The target is a RelA/SpoT domain-containing protein from Clostridia.

Target sequence: MINKREFLKEYNITEQEFREAEMEWSELEAIYANYKEIEDKLRRLGKEFVNDYLYDIERAGIHSYRYRTKAAGHLIEKIIRKRREAKEKYAEINRDNYYKYNTDLIGIRVLFLYREDWVHFHHYITTVFENNPDCYVVDRLHDFDEDITHNYIAERPKVYKRSGDSRIYDENLIEIKAGGIYRSLHYIIKYKGYYVEIQGRTLFEEGWSEVDHDIVYPYFQDDAMLKDFSTLLNRLSGMADEMSSYFRRMKMEREAERFLKED

Starting binder: SFDLGWNEEDDDEFLEMFYDKLSSPEFKDELREEFGDDFADRYGSEEWAQLAVDAIRENRPKTLKEMFLVLLSLA

Computed backbone of the complex, before any changes:
């Protein structure tokens, strides 16, 4: 059970903003209670997905991965926000169907040393899971398939590219969207009746993001100089990705030279 | 080394490239355009670039998060 007043205060939601969602608090409590009942199941499903498909990082074409499930409070905050922003789309959300509206209950990050390695992961994941536009049910909730044995890519794979990423991504393989200072590969998999969201980032982007989200934003968000410095650190993460691309080419050239010498 | 699959020699080479970009006139001009003269003079300087690389080498961060924490401490 969650107290309405305390929740709205914690998440900085005004009474007016809550009224705009046009949703009774009892409906949100029912969703919260159901989610608390299935959290352990979702955690186990995420772990199973990782063990079956990502544990062998060489086969998956990644450097490493991280896994988490969405916190119950964040789910409720998101539902309130989505009811305000897109009331018609979310008109029927309830305790029995909220998991079909929320693609991020099970979240996985796959991490790359080189931004160019995205293509190896892309080929892997689209080989392991059916990638067929007829299965893109994320925007067609009526078509959500109740068969828990039918697993597939549920949304067109996409990437939010950084302005310096020219010629990294292939528009024939992946939908390219502008990300500004944000870069992320994005896959949604329907897996055993639930969505798994996979976000792909470089190690450098993840390193900056952890510092910004864990330290700068929570504790120093009113410090203009530290926010500017954090923006500088974001630029440095992008610079590091460019340097790693160059370094990758150099390592490949050194390896090729060593091979020719030995022959 | 940073948990990147590189040996220490590769890590040092990467940091040398990092120094070169941080101390470049082009980077300083970008900082000046976005943040103004005082910020660019401080964080776009050769002195700060050397300080940043030296701090990374001295603290020997094991993860990229730790590397960015080292850099944040230089704000």
């Amino acid at each position: 059970m969650i107290n309405k007043r305390e929740f709205l205060k914690e998440y900085n939601i005004t009474e007016q903003e809550f009224r705009e969602a046009e949703m009774e608090w009892s409906e949100l409590e029912a969703i919260y209670a159901n989610y608390k009942e299935i959290e352990d199941k979702l955690r186990r499903l995420g772990k199973e997905f990782v063990n079956d498909y990502l544990y062998d990082i060489e086969r998956a074409g990644i450097h490493s991965y991280r896994y988490r499930t969405k916190a119950a409070g964040h789910l409720i905050e998101k539902i309130i926000r989505k009811r305000r922003e897109a009331k018609e789309k979310y008109a029927e959300i309830n305790r029995d169907n909220y998991y079909k509206y929320n693609t991020d209950l099970i979240g996985i990050r796959v991490l790359f040393l080189y931004r160019e390695d995205w293509v190896h992961f892309h080929h892997y994941i689209t080989t392991v899971f059916e990638n067929n536009p007829d299965c893109y049910v994320v925007d067609r909730l009526h078509d959500f398939d109740e068969d828990i044995t039918h697993n597939y890519i549920a949304e067109r794979p996409k990437v939010y590219k950084r302005s310096g990423d020219s010629r990294i991504y292939d528009e024939n393989l992946i939908e390219i969207k502008a990300g500004g200072i944000y870069r992320s590969l994005h896959y949604i998999i329907k897996y055993k009746g639930y969505y798994v969201e996979i976000q792909g980032r470089t190690l450098f982007e993840e390193g900056w993001s952890e510092v910004d989200h864990d330290i700068v934003y929570p504790y120093f968000q009113d410090d203009a100089m530290l926010k500017d410095f954090s923006t500088l650190l974001n630029r440095l993460s992008g610079m590091a990705d460019e340097m790693s691309s160059y370094f990758r080419r150099m390592k490949m050239e050194r390896e090729a030279e060593r091979f020719l010498k030995e022959d | 080394s940073f948990d990147l699959g590189w040996n220490e020699e590769d890590d040092d080479e990467f940091l040398e490239m990092f120094y070169d970009k941080l101390s470049s006139p082009e980077f300083k001009d970008e900082l000046r355009e976005e943040f103004g003269d005082d910020f660019a003079d401080r964080y776009g300087s050769e002195e700060w670039a050397q300080l940043a690389v030296d701090a990374i080498r001295e603290n020997r961060p094991k993860t990229l998060k730790e590397m960015f924490l080292v850099l944040l401490s230089l704000a």

However plausible they look, all structures and binding effects here are computed, not measured.

## Mutant 1

In the starting binder, the first reference, K21 touches target M239 and M243, and F68 touches target G207, W208, V211, L233 and S237. Would binding suffer with K to L at position 21 and F to W at position 68?

Prediction: Yes, severely. L21 keeps only target M239. W68 hydrogen-bonds to the backbone of target F204 and trades V211 for L236. Tryptophan may be too bulky here, though either substitution could be responsible.

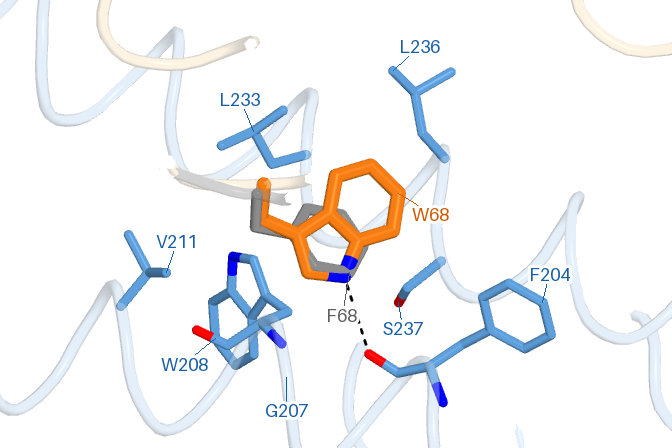
F to W at position 68 (old side chain gray, new orange), with target F204, W208, V211 and L236 in blue. Each close-up shows one of several predicted models, with close polar atoms joined by dashes; some don't hold up in repeat predictions, and the text doesn't count them.

## Mutant 2

Binder M17 lies against target M243 and Y246, while K65 touches target E210 and forms a salt bridge with D214. Do M to R at position 17 and K to I at position 65 make the association less stable?

Prediction: Yes, far less stable. The binder has no reliable placement. Charging a hydrophobic contact and removing a salt bridge could both contribute.

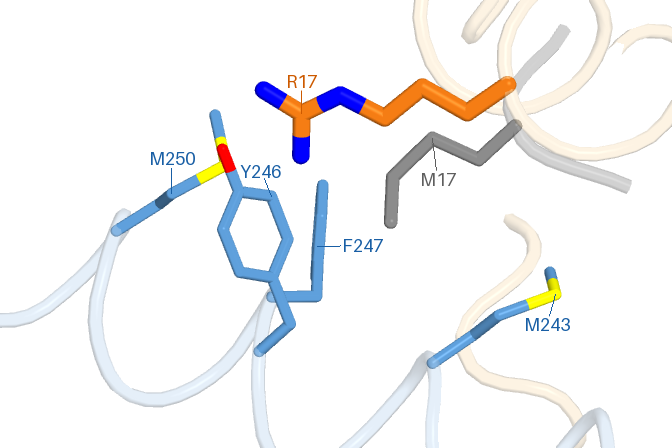
M to R at position 17, overlaid on the reference pose near target M243 and Y246.

## Mutant 3

Binder F35 rests on target D228 and T231, and L71 on target L233. Is a mutant with F to D at position 35 and L to I at position 71 worth pursuing?

Prediction: No, it binds much worse. Its pose is uncertain, but the new aspartate may repel target D228.

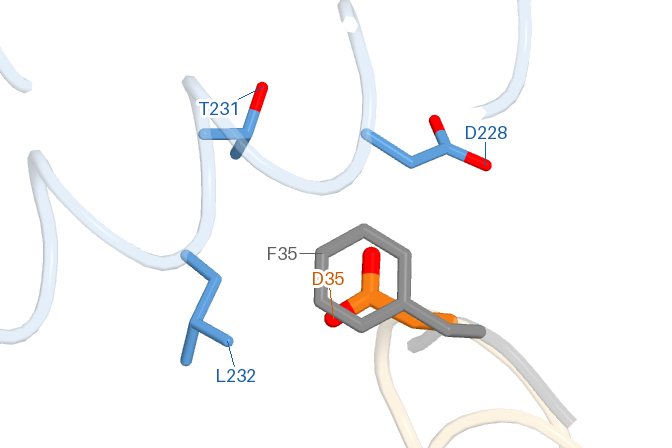
F to D at position 35, overlaid on the reference pose near target D228 and T231.

## Mutant 4

Binder M17 meets target M243 and Y246, and L64 meets target L203 and F204. What do M to D at position 17 and L to I at position 64 do to the complex?

Prediction: They weaken it greatly. No clear binding mode emerges. Aspartate, being costly to bury, probably suits methionine's nonpolar neighbors poorly.

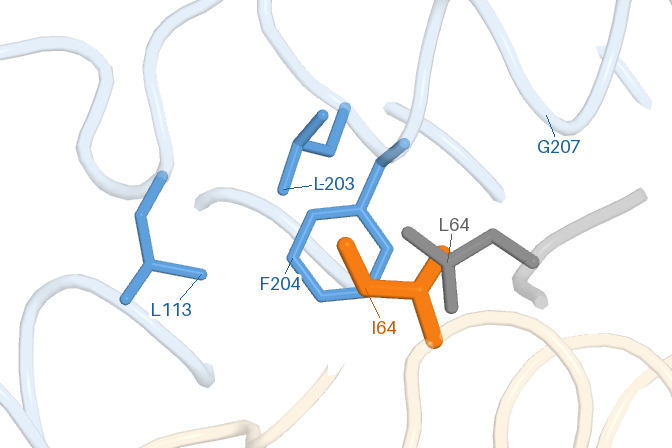
L to I at position 64, beside target L203 and F204.

## Mutant 5

Binder N7, in a loop, has no lasting target contact, while K21, in helix 1, touches target M239 and M243. True or false: N to D at position 7 and K to Q at position 21 weaken binding?

Prediction: False, binding strengthens, and this becomes the reference. D7 also lacks a steady partner, Q21 keeps target M239, and binder D10 leaves target F247. These contacts do not explain the gain.

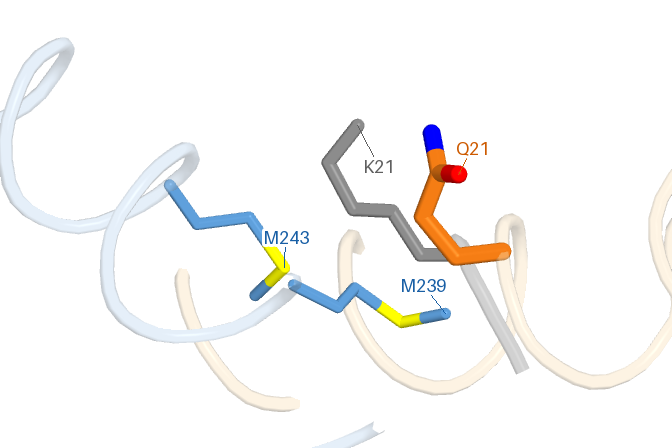
K to Q at position 21, beside target M239 and M243.

## Mutant 6

Binder E13 touches target F247, and E30 forms a salt bridge with target R235. Would binding suffer with E to M at position 13 and E to K at position 30?

Prediction: Yes, it would. M13 adds target M250, but K30 finds no steady partner, and binder L72 loses target V211. Reversing the charge beside an arginine likely costs more than the added packing returns.

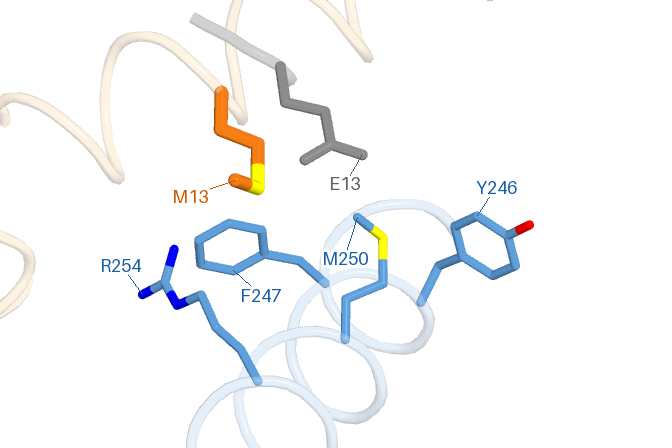
E to M at position 13, near target F247 and M250.

## Mutant 7

Binder D10 pairs with target K251, and L64, in helix 5, sits against target L203 and F204. Do D to E at position 10 and L to T at position 64 destabilize the association?

Prediction: No, it becomes more stable, and both substitutions enter the reference. E10 keeps the salt bridge and reaches target F247. T64 retains leucine's contacts and hydrogen-bonds to the backbone of target L203. Binder M67 and F68 gain target F204, and binder L22 gains target M239. Glutamate's reach and threonine's hydroxyl may both help.

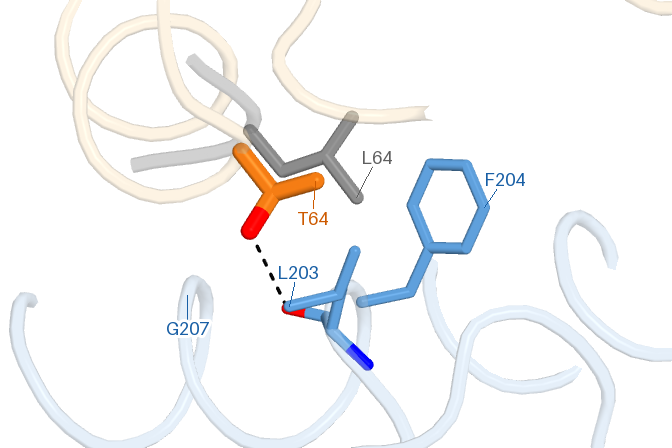
L to T at position 64, beside target L203 and F204.

## Mutant 8

Binder W6 hydrogen-bonds to target Y114 and touches F247, while binder F35 contacts target D228 and T231. Are W to M at position 6 and F to Y at position 35 worth pursuing?

Prediction: Not for binding, which is about the same, so the reference stands. M6 makes no stable contact, while Y35 stays on target D228 and hydrogen-bonds to T231. A loss and a gain may cancel, or both may be minor.

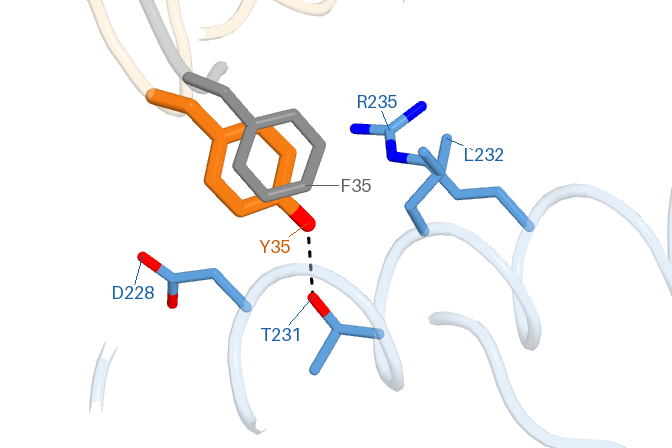
F to Y at position 35, near target D228 and T231.

## Mutant 9

Binder Y43 touches target F229 and L232, and F68 nestles among target F204, G207, W208, V211, L233 and S237. How do Y to F at position 43 and F to L at position 68 affect the strength of the complex?

Prediction: They weaken it. F43 adds target M225, but L68 holds only target G207 and W208. Binder L4 and L22 lose target L203 and M239, respectively. Leucine probably underfills the pocket.

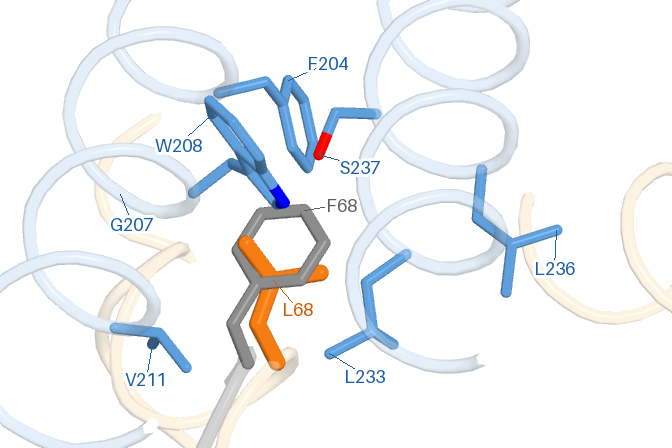
F to L at position 68, among target G207, W208, V211 and L233.

## Mutant 10

Binder Y43, in helix 3, lies on target F229 and L232, and L71 on target L233. True or false: Y to H at position 43 and L to F at position 71 make a weaker binder?

Prediction: True, much weaker. H43 and F71 keep those partners, and binder F71 and F68 both gain target L236, so the contacts offer little explanation. Histidine's polarity or crowding by F71 might be responsible.

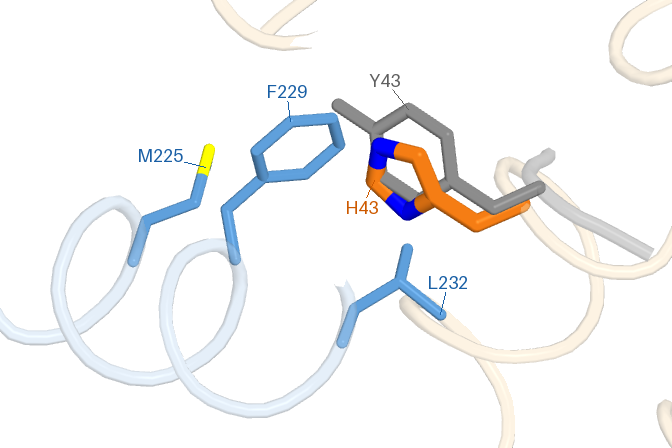
Y to H at position 43, near target F229 and L232.

## Mutant 11

In binder helix 2, F27 covers target L232, L236 and M239, and L31 also touches target L232. Would F to R at position 27 and L to F at position 31 hurt binding?

Prediction: Yes, badly. F31 stays on target L232, but R27 keeps only target M239, and binder E30 loses its bridge to target R235. Arginine seems ill suited to a hydrophobic patch beside a positive charge.

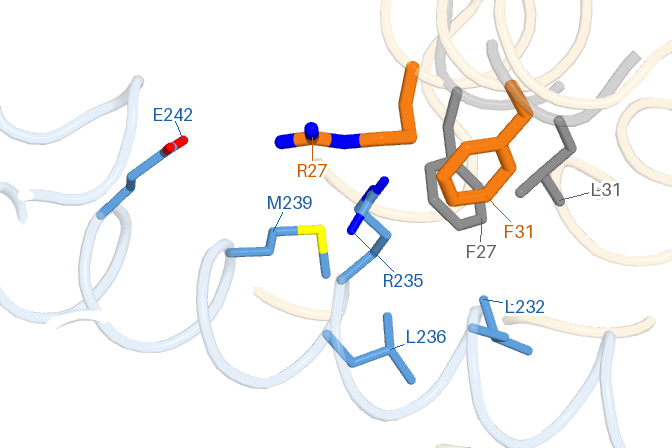
F to R at position 27 and L to F at position 31, near target L232, R235, L236 and M239.

## Mutant 12

In the current reference, Q21 touches target M239 and M243, and K65 engages target E210 and D214. Do Q to I at position 21 and K to N at position 65 make the association less stable?

Prediction: Yes, by a wide margin. The binder cannot be placed with confidence. As in mutant 2, losing lysine's charge beside two acidic residues is a plausible cause.

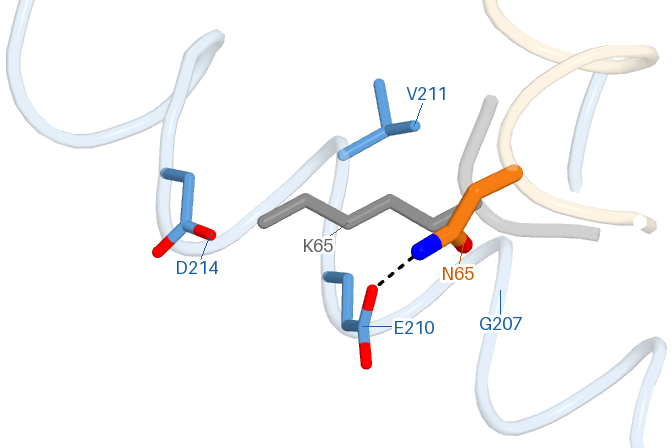
K to N at position 65, near target E210 and D214.

## Mutant 13

Binder M17 contacts target M243 and Y246, while T64 touches target L203 and F204 and bonds to the former's backbone. Is it worth pursuing M to F at position 17 with T to I at position 64?

Prediction: No, this mutant binds worse. F17 trades target Y246 for M239. I64 keeps only target F204, which binder M67 and F68 no longer touch. The missing hydroxyl may contribute.

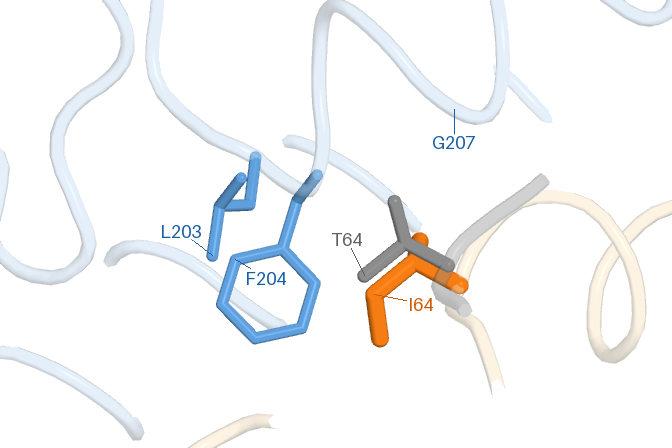
T to I at position 64, beside target L203 and F204.

## Mutant 14

Binder Q21 lies along target M239 and M243, and T64 hydrogen-bonds to target L203. What do Q to R at position 21 and T to L at position 64 do to the complex?

Prediction: They weaken it. R21 keeps its neighbors and adds a salt bridge to target E242. L64 touches target L203 and F204 without the hydrogen bond, and binder M67 loses target F204. The new bridge apparently does not compensate.

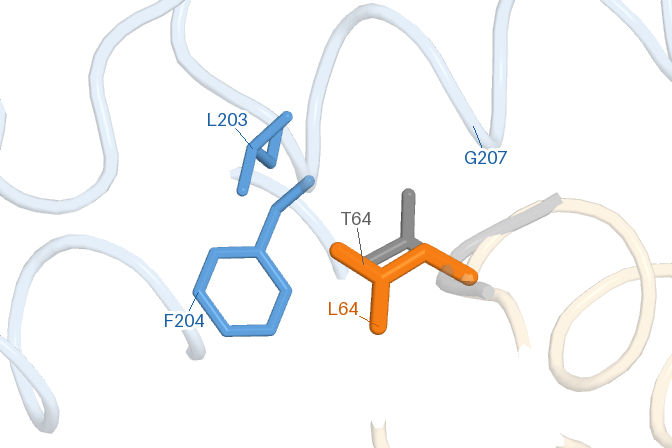
T to L at position 64, beside target L203 and F204.

## Mutant 15

Binder D3, in a loop, only grazes target H63 and L203, while M67, in helix 5, contacts target F204. True or false: D to G at position 3 and M to F at position 67 weaken binding?

Prediction: False, binding strengthens, and this becomes the reference. Both positions keep their partners, while binder F18 loses target L236, so the cause is unclear. Aromatic packing on target F204 or a more flexible loop might help.

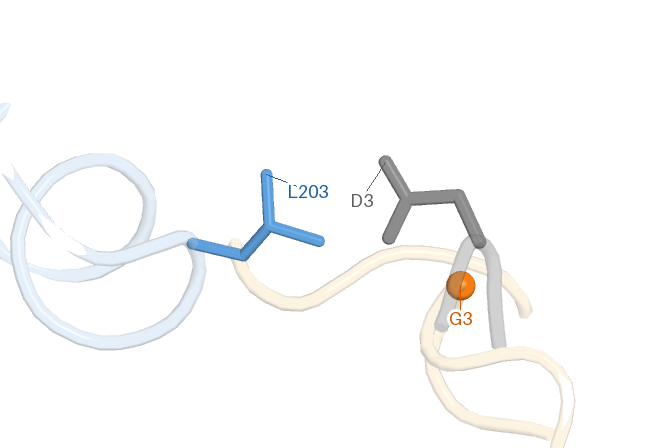
D to G at position 3, near target L203.

## Mutant 16

Binder F14 sits among target F204, A240, M243 and F247, and T64 bonds to the backbone of target L203. Would binding suffer with F to W at position 14 and T to L at position 64?

Prediction: Yes, it suffers. W14 keeps its neighbors and hydrogen-bonds to target S244, but L64 gives up the backbone bond. Binder E13 and F67 lose target F247 and F204, respectively. Removing threonine is again a likely contributor.

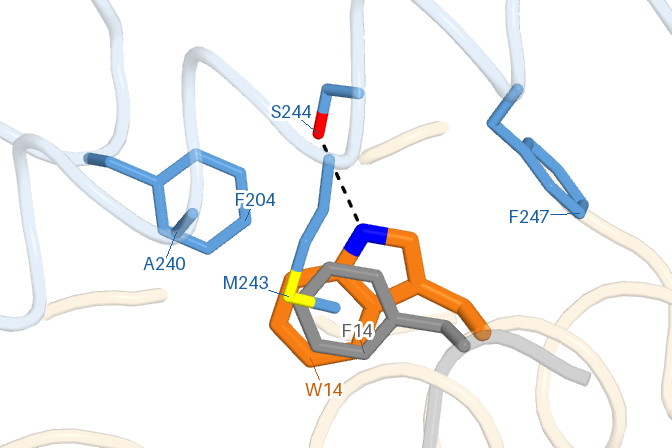
F to W at position 14, among target F204, M243, S244 and F247.

## Mutant 17

Binder W6 hydrogen-bonds to target Y114 and touches S244 and F247, while binder T64 bonds to target L203. Do W to F at position 6 and T to V at position 64 destabilize the association?

Prediction: Yes, it becomes less stable. F6 keeps only target F247, V64 touches target L203, F204 and G207, and binder F67 loses target F204. Valine has threonine's shape without its hydroxyl, which points to the backbone bond, although tryptophan's hydrogen bond disappears too.

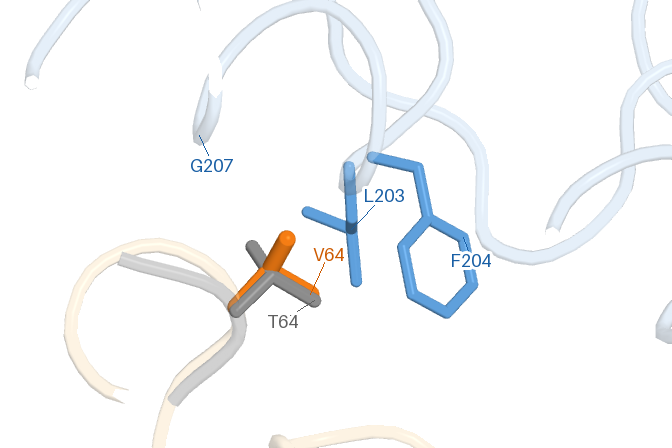
T to V at position 64, beside target L203, F204 and G207.

## Mutant 18

Binder F35 rests on target D228 and T231, and F67 on target F204. Are F to I at position 35 and F to R at position 67 worth pursuing?

Prediction: No, binding is far worse. There is no dependable pose to inspect, but removing both rings and placing a charge beside target F204 probably disrupts packing.

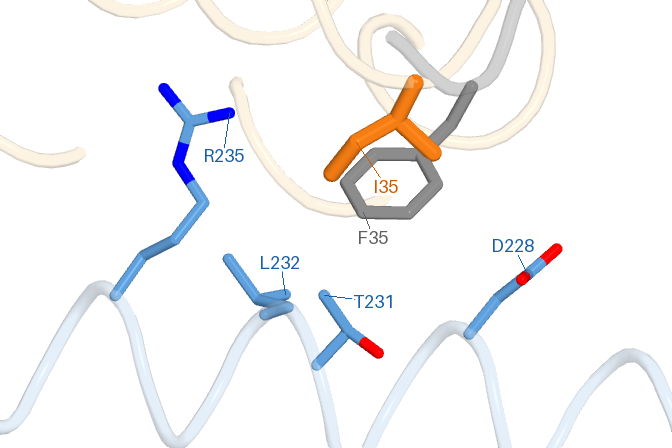
F to I at position 35, overlaid on the reference pose near target D228 and T231.

## What does this target want from a binder?

The best design is mutant 15, predicted to bind far better than the start. It carries D to G at position 3, N to D at 7, D to E at 10, K to Q at 21, L to T at 64 and M to F at 67.

Final binder: SFGLGWDEEEDDEFLEMFYDQLSSPEFKDELREEFGDDFADRYGSEEWAQLAVDAIRENRPKTTKEFFLVLLSLA

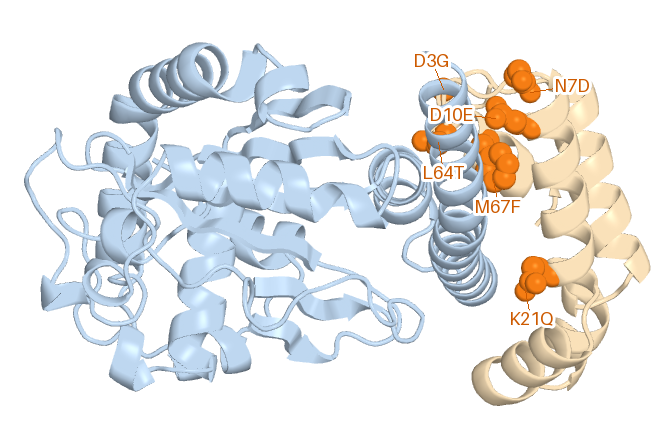
The final complex, with the target pale blue, the binder pale orange and the substituted side chains as orange spheres.

Substitutions come in pairs throughout, so lessons about single positions are inferences. The predictions favor a broad hydrophobic face against the target's helices: phenylalanine at binder positions 14, 27, 67 and 68, methionine at 17, leucine at 71, tyrosine at 43, and phenylalanine or tyrosine at 35.

Around that face they favor well-placed polar groups. Threonine at 64 bonds to the backbone of target L203, and every mutant replacing it is predicted to bind worse. Binder K65 pairs with target D214, binder E30 with target R235, and binder E10 with target K251. Glutamine is favored at 21, for no clear structural reason.

The predictions argue against charges at 17, 27, 35 or 67, a larger or smaller side chain at 68, and breaking the salt bridges at 30 and 65. In these models, a new contact seldom makes up for losing an established one.